Student: The target is an Hpt domain-containing protein, or possibly one domain of it.

Target sequence: MRRLFARLLQRPRVSGQAQAPRGAAAHTATAHAQPRIEVGSTLHTMAELDPVAAAAFADAFAVEIEQSIATCALGDAATPQAKALEQIHALKNTISLTGSQPLLKACDQLRGDVGRHVPGDTLAHRFTAIATAAGLLVRHYRRMLPPDDTSPHV

Starting minibinder: SEERREELREILVKGLRKNLRFPSRPYRAFVERFIESIEDEDFDEEEYIEKVDNFFTKLMNKIGLELLEEYRELIQ

Structure prediction before any mutation:
Amino acid sequence: MRRLFARLLQRPRVSGQAQAPRGAAAHTATAHAQPRIEVGSTLHTMAELDPVAAAAFADAFAVEIEQSIATCALGDAATPQAKALEQIHALKNTISLTGSQPLLKACDQLRGDVGRHVPGDTLAHRFTAIATAAGLLVRHYRRMLPPDDTSPHV
Amino acid sequence: SEERREELREILVKGLRKNLRFPSRPYRAFVERFIESIEDEDFDEEEYIEKVDNFFTKLMNKIGLELLEEYRELIQ
């Protein structure tokens, strides 16, 4: 169970190669560890209602995730604990739109890390890993949606 | 019809903002493109109403029901 969090936050440098014939054994843990847009989530519903509108949402949503990473203050020793908790809460609200339970659990664990006085550099690293995983999920979601006519080179 | 469009836009944006704990920019982008898609020049009024009803039934039910009644009053 704790390993699901680590798998979600770190893109394995192992490359995901089928090096061992049993690489599929991690498939069960990876299936629960890999975030996905859940059926019934807000993002899933948006794509059903209007795929073009959902694409516009996804593009803006990816920008908001990138801005969350860029403005992360968890690594700054001067950041009050209350500010750190606010940023984690905002990240969790962002991730809730995907319906991804692994990422939501990761946010809850990160909030607990603040209470356990985990060093700020580690908090910032974990925050960025969660947000990056969310960004990859949104990018995958975006690829299933119609392309924008204003970007013919895509 | 265009008065209805502006009132519908206001209702949709308000409902989405009420349920946000996240800046509303992505939701505004969605709503603006959705409204554009239902205002196509070949648009049938019954298709318009059905598409907006589907939006409220599916999306607004996830984020709140309070604005559904305002919308239904508007289309009467």
């Amino acid at each position: 169970m704790r390993r699901l969090f680590a798998r979600l936050l770190q893109r394995p440098r192992v490359s995901g190669q089928a090096q061992a014939p049993r690489g599929a054994a991690a498939h069960t843990a990876t299936a629960h560890a890999q975030p996905r847009i859940e059926v019934g989530s807000t993002l899933h519903t948006m794509a059903e209602l209007d795929p073009v509108a959902a694409a516009a949402f996804a593009d803006a949503f990816a920008v908001e995730i990138e801005q969350s990473i860029a403005t992360c203050a968890l690594g700054d020793a001067a950041t009050p604990q209350a500010k750190a908790l606010e940023q984690i809460h905002a990240l969790k609200n962002t991730i809730s739109l995907t319906g991804s339970q692994p990422l939501l659990k990761a946010c809850d664990q990160l909030r607990g890390d603040v209470g356990r006085h985990v060093p700020g550099d580690t908090l910032a690293h974990r925050f960025t890993a969660i947000a990056t995983a969310a960004g990859l999920l949104v990018r995958h979601y975006r690829r299933m949606l119609p392309p924008d006519d204003t970007s013919p080179h895509v | 019809s265009e008065e209805r469009r502006e009132e519908l836009r206001e209702i949709l944006v308000k409902g989405l903002r009420k349920n946000l704990r996240f800046p509303s920019r992505p939701y505004r982008a969605f709503v603006e493109r959705f409204i554009e898609s239902i205002e196509d020049e070949d648009f049938d009024e019954e298709e318009y109403i059905e598409k907006v009803d589907n939006f409220f039934t599916k999306l607004m039910n996830k984020i709140g029901l309070e604005l559904l009644e305002e919308y239904r009053e508007l289309i009467q």

Tutor: Every structure and outcome here is a computed prediction, not a laboratory measurement.

Student: Does the binder mutant p.Tyr48Met/p.Asn54Lys/p.Thr57Glu/p.Lys58Ile improve predicted binding?

Tutor: Yes, and it becomes the running best. On the binder's third helix, Lys58 only grazes target Thr45, whereas Ile58 rests against Thr45, Met46 and Leu49. Binder Asn54 skims target Leu49, while Lys54 meets Thr45 and Leu49 and forms a salt bridge with Glu48. Better hydrophobic coverage may help, but the pose shifts and no substitution is tested alone. Binder positions 48 and 57 make no lasting contact.

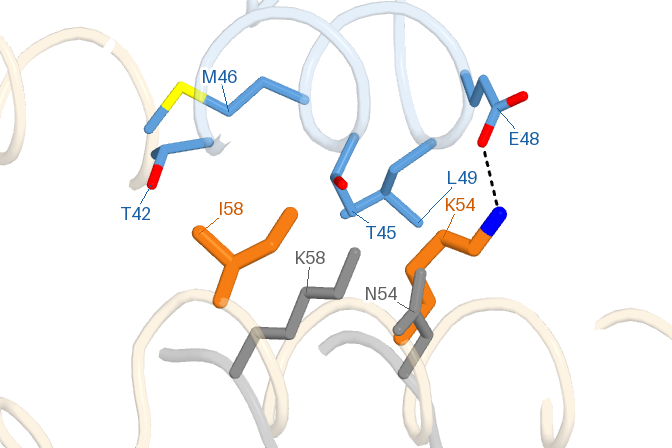
The old binder overlaid on the new pose shows p.Lys58Ile/p.Asn54Lys near target Thr45, Met46, Glu48 and Leu49, with old side chains gray, new ones orange and target residues blue. Each close-up shows one of several predicted models, with close polar atoms joined by dashes; the description keeps to bonds found in a majority of the models.

Student: Is p.Phe30Arg/p.Arg33Tyr/p.Lys51Phe/p.Lys54Tyr likely to harm binding?

Tutor: Yes, severely, with no reliable pose predicted. In the running best, Phe30 on the second helix covers target Met46, Ala53, Ala54 and Phe57, and binder Arg33 touches Ala53. Putting a charge on that nonpolar patch is probably costly, though the accompanying substitutions could also be responsible.

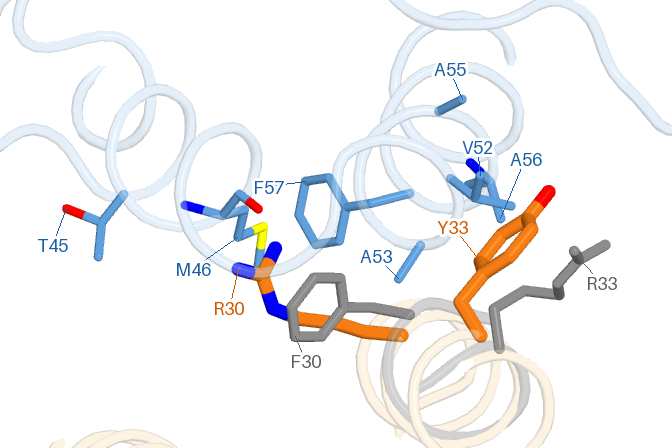
Overlaid on the earlier pose, p.Phe30Arg/p.Arg33Tyr lies near target Met46, Ala53 and Phe57.

Student: Would p.Ala29Gly/p.Phe30Tyr/p.Lys51Phe/p.Lys54Leu outcompete the running best?

Tutor: No, it would plausibly lose by a wide margin, and its placement is uncertain. Glycine removes the methyl group that meets target Ala56 and may loosen the helix. Phe51 cannot reproduce the lysine side chain's hydrogen bonding, which presumably explains Lys51's bond to the backbone of target Leu49. The individual costs cannot be separated.

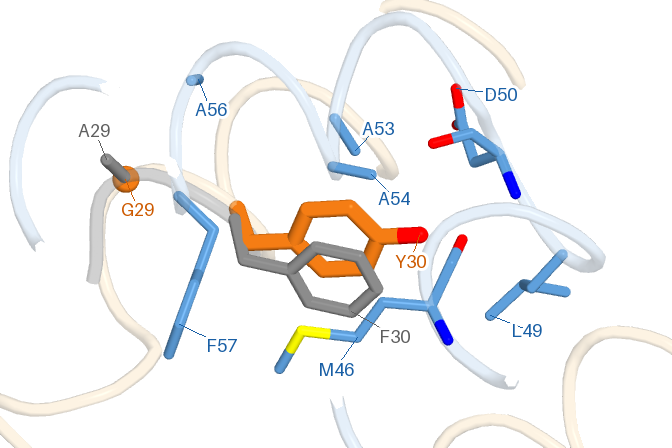
Overlaid on the earlier pose, p.Phe30Tyr/p.Ala29Gly lies near target Met46, Ala56 and Phe57.

Student: Does p.Tyr27Asn/p.Phe30Leu/p.Ser37Ala impair binding?

Tutor: Yes, predicted binding is badly impaired, and no convincing pose emerges. Binder Tyr27 and Phe30 both lie against target Met46 and Phe57, so smaller replacements may leave that surface poorly covered. Alanine also cannot make Ser37's hydrogen bond to target Asp50.

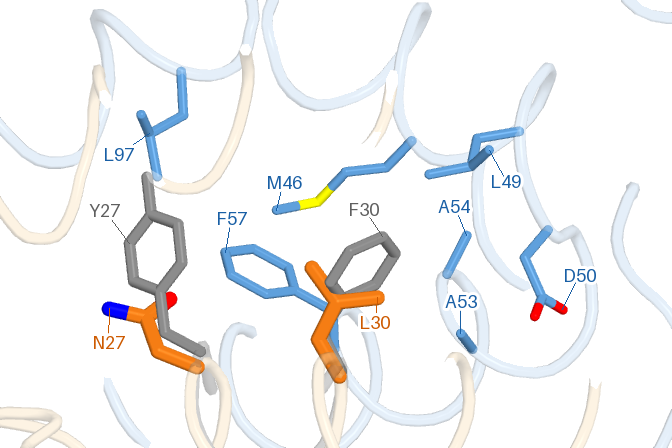
Overlaid on the earlier pose, p.Phe30Leu/p.Tyr27Asn lies near target Met46, Phe57 and Leu97.

Student: Does p.Asp40Lys/p.Met60Lys/p.Asn61Asp gain or lose affinity?

Tutor: It gains predicted affinity and becomes the running best, keeping the first mutant's substitutions. None of these positions holds a steady contact with the target before or after, so the contacts do not explain the gain.

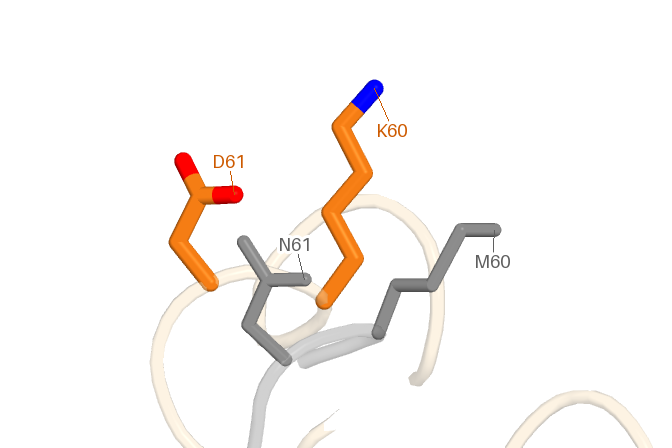
The close-up shows p.Met60Lys/p.Asn61Asp, with no target residue near enough to draw.

Student: Is p.Glu41Lys an improvement?

Tutor: No, predicted binding is about the same, so Glu41 stays. This binder loop position stays clear of the target with either charge. The hydrogen bond from binder Ser37 to target Asp50 disappears, which suggests that it is dispensable.

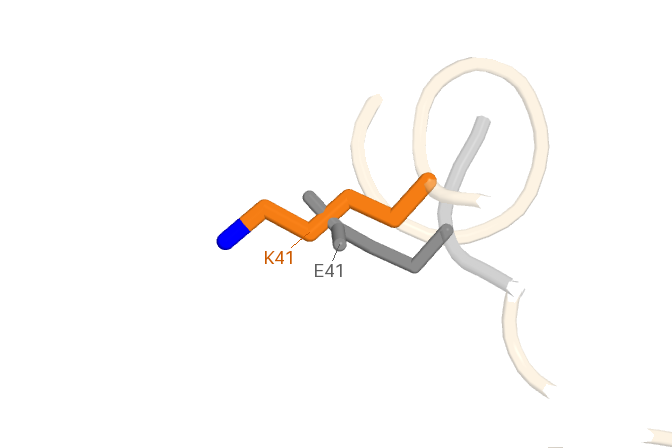
The close-up shows p.Glu41Lys, with no target residue in range.

Student: Is p.Tyr27Phe likely to be harmful?

Tutor: Yes, it is predicted to bind worse. Without the hydroxyl, the ring keeps target Met46 but loses Phe57. Binder Pro26 trades target Glu64 for Leu97, and binder Lys51 loses its hydrogen bond to target Leu49. A small chemical change seems to alter how the binder sits.

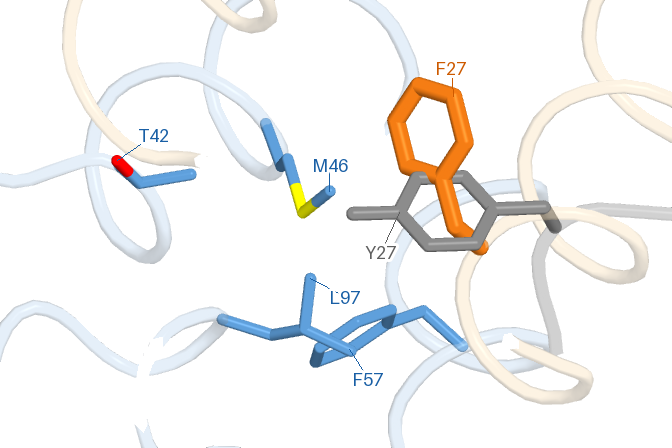
The substitution p.Tyr27Phe appears beside target Met46, Phe57 and Leu97.

Student: Would p.Ala29Val/p.Phe30His/p.Ile58Leu outcompete the running best?

Tutor: No, it is expected to fall far behind, with no dependable pose. Histidine is smaller and more polar than phenylalanine, valine crowds the spot facing target Ala56, and leucine reshapes the side chain covering target Thr45, Met46 and Leu49. Any of these could contribute.

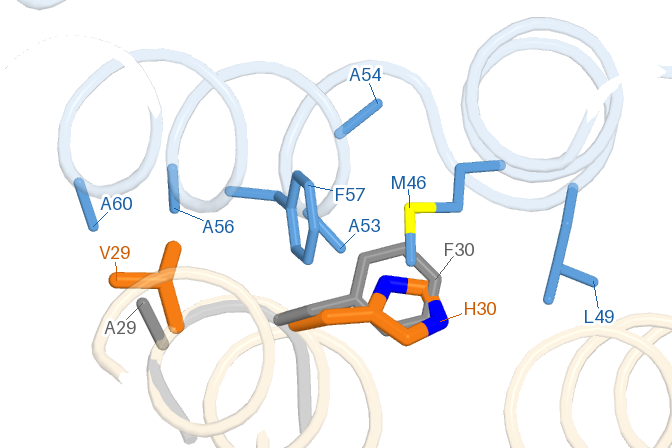
Overlaid on the earlier pose, p.Phe30His/p.Ala29Val lies near target Met46, Ala56 and Phe57.

Student: Does p.Ser24Arg/p.Tyr27Phe/p.Ser37Gly impair binding?

Tutor: No, predicted binding is left intact, and the running best stays. In a binder loop, Ser24 only brushes target Glu64, while Arg24 forms a salt bridge with it. Binder Phe27 now reaches target Met46, Phe57 and Leu97, and Gly37 gives up the bond to target Asp50. The cost of Phe27 therefore seems to depend on context, perhaps being offset here by the salt bridge.

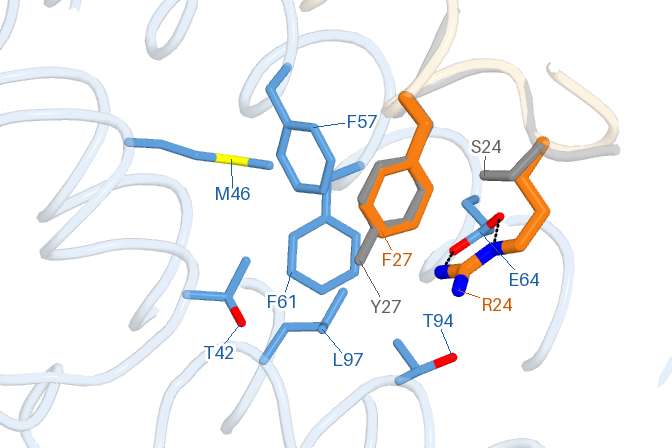
The substitutions p.Tyr27Phe/p.Ser24Arg appear beside target Met46, Phe57, Glu64 and Leu97.

Student: Does p.Tyr27Leu/p.Ala29Met/p.Phe30Leu/p.Phe34Tyr gain or lose affinity?

Tutor: It loses much of its predicted affinity and has no trustworthy pose. The leucines are hydrophobic but may not replace the broad rings over target Met46 and Phe57. The mutant also adds bulk opposite target Ala56 and a hydroxyl near Leu49 and Asp50, so the cause is unresolved.

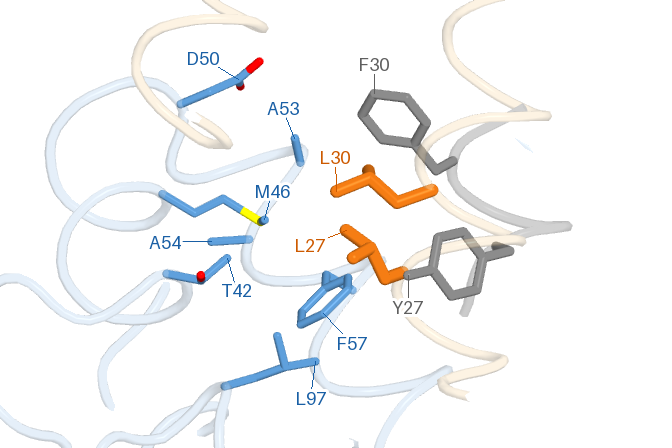
The substitutions p.Phe30Leu/p.Tyr27Leu appear beside target Met46, Ala53 and Phe57.

Student: Does p.Ala29Asn improve binding?

Tutor: No, the prediction is a large regression. Binder Ala29 sits against target Ala56, but asparagine loses that contact and the pose shifts. Binder Pro26 leaves target Phe61 and Glu64, and binder Phe30 leaves Ala54, although binder Arg33 picks up target Val52. A larger, polar side chain probably fits poorly where the helices approach closely.

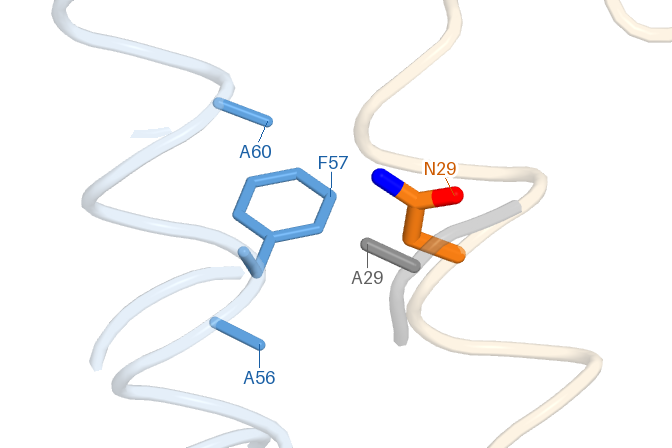
The substitution p.Ala29Asn appears beside target Ala56, Phe57 and Ala60.

Student: Is p.Ile58Tyr likely to be harmful?

Tutor: Yes, very harmful by prediction. Tyrosine touches target Thr42 and Thr45 and hydrogen-bonds to the Thr42 backbone, but abandons Met46 and Leu49. Binder Phe34 and Lys51 also stop packing against target Leu49. Neither the new bond nor a contact between binder Arg33 and target Val52 appears to repay the lost hydrophobic coverage.

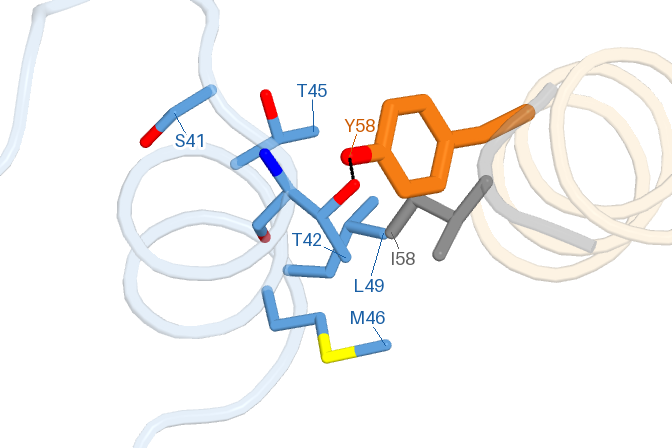
The substitution p.Ile58Tyr appears beside target Thr42, Thr45, Met46 and Leu49.

Student: Would p.Pro26Asp/p.Ala29Gly/p.Lys54Tyr outcompete the running best?

Tutor: No, it would plausibly lose heavily, and the prediction settles on no clear pose. Binder Pro26 nestles against target Phe57, Ala60, Phe61 and Glu64, so aspartate would bring a negative charge to nonpolar groups and another acid. The substitutions facing target Ala56 and Leu49 may add to the damage.

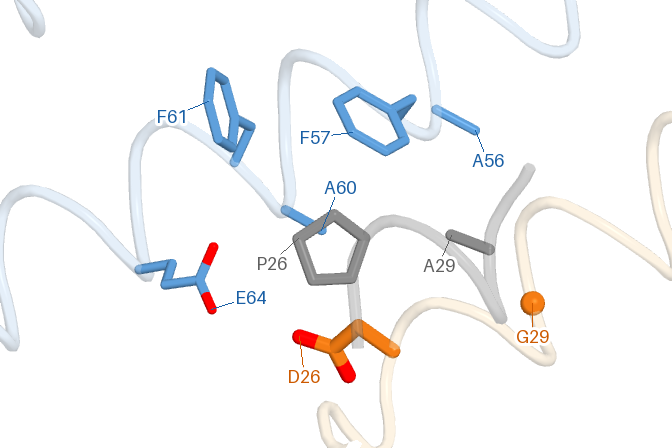
Overlaid on the earlier pose, p.Pro26Asp/p.Ala29Gly lies near target Ala56, Phe57, Phe61 and Glu64.

Student: Does p.Pro26Met/p.Ala29Val/p.Phe30Tyr/p.Phe34Arg impair binding?

Tutor: Yes, modelled binding is far worse, although many contacts survive. Binder Met26 loses only target Glu64, and Val29 keeps target Ala56. Binder Tyr30 gains a hydrogen bond to the target Met46 backbone, and Arg34 a salt bridge with target Asp50. Both let go of target Leu49, however, and binder Lys51 loses its hydrogen bond there. Exposing Leu49 may again outweigh new polar bonds.

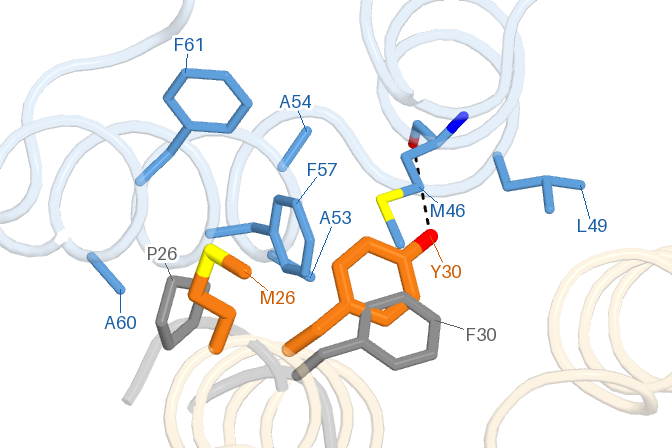
The substitutions p.Phe30Tyr/p.Pro26Met appear beside target Met46, Leu49, Phe57 and Phe61.

Student: Does p.Phe34Lys gain or lose affinity?

Tutor: It suffers a large predicted loss, leaving no reliable pose. Binder Phe34 lies against target Leu49 and Asp50. Lysine might seem a natural partner for the aspartate, but this result and the Arg34 mutant suggest that the ring's nonpolar surface matters more.

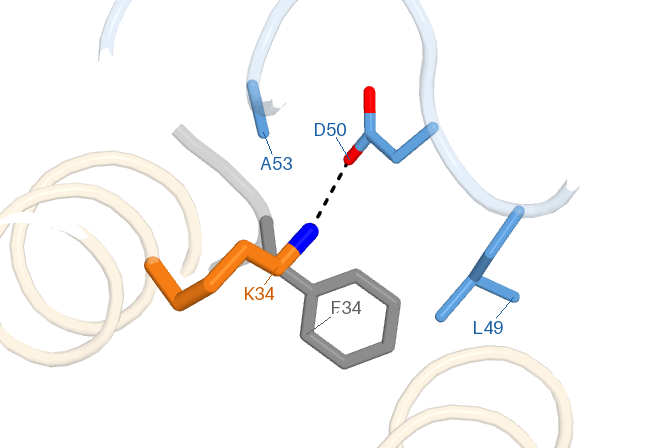
The substitution p.Phe34Lys appears beside target Leu49, Asp50 and Ala53.

Student: Is p.Gly15Ile an improvement?

Tutor: Yes, predicted binding improves, and it becomes the running best. Position 15, in the binder's first helix, has no lasting target contact either way. Replacing a flexible glycine may steady the fold, but the contacts offer no explanation.

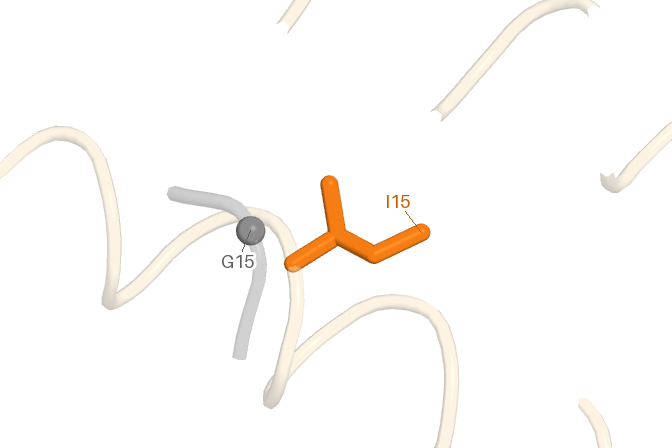
The close-up shows p.Gly15Ile, with no target residue nearby.

Student: Which design is best overall?

Tutor: The one carrying p.Gly15Ile/p.Asp40Lys/p.Tyr48Met/p.Asn54Lys/p.Thr57Glu/p.Lys58Ile/p.Met60Lys/p.Asn61Asp. It is predicted to bind far better than the start, with a confidently modelled interface.

Final sequence: SEERREELREILVKILRKNLRFPSRPYRAFVERFIESIEKEDFDEEEMIEKVDKFFEILKDKIGLELLEEYRELIQ

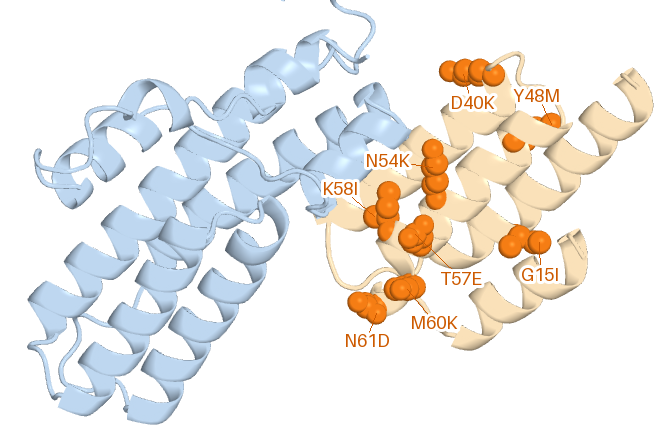
The final complex shows the target in pale blue, the binder in pale orange and the side chains that differ from the start as orange spheres.

Student: What does this target want from a binder?

Tutor: The predictions favor close, mostly nonpolar coverage of target Met46, Leu49, Ala53 and Phe57. On the binder's second helix, that means Pro26 against target Phe57 and Phe61, Tyr27 and Phe30 over Met46 and Phe57, a small Ala29 opposite Ala56, and Phe34 over Leu49. Support for Pro26 and Phe30 comes from their contacts and from combined substitutions only.

On the third helix, they favor an aliphatic Ile58 against target Thr45, Met46 and Leu49, with binder Lys51 and Lys54 also covering Leu49. Binder Ser37's hydrogen bond appears optional, and positions away from the interface can help. The predictions discourage polar bulk at binder position 29, positive charge at 34, tyrosine at 58, and trading hydrophobic coverage for a new polar bond.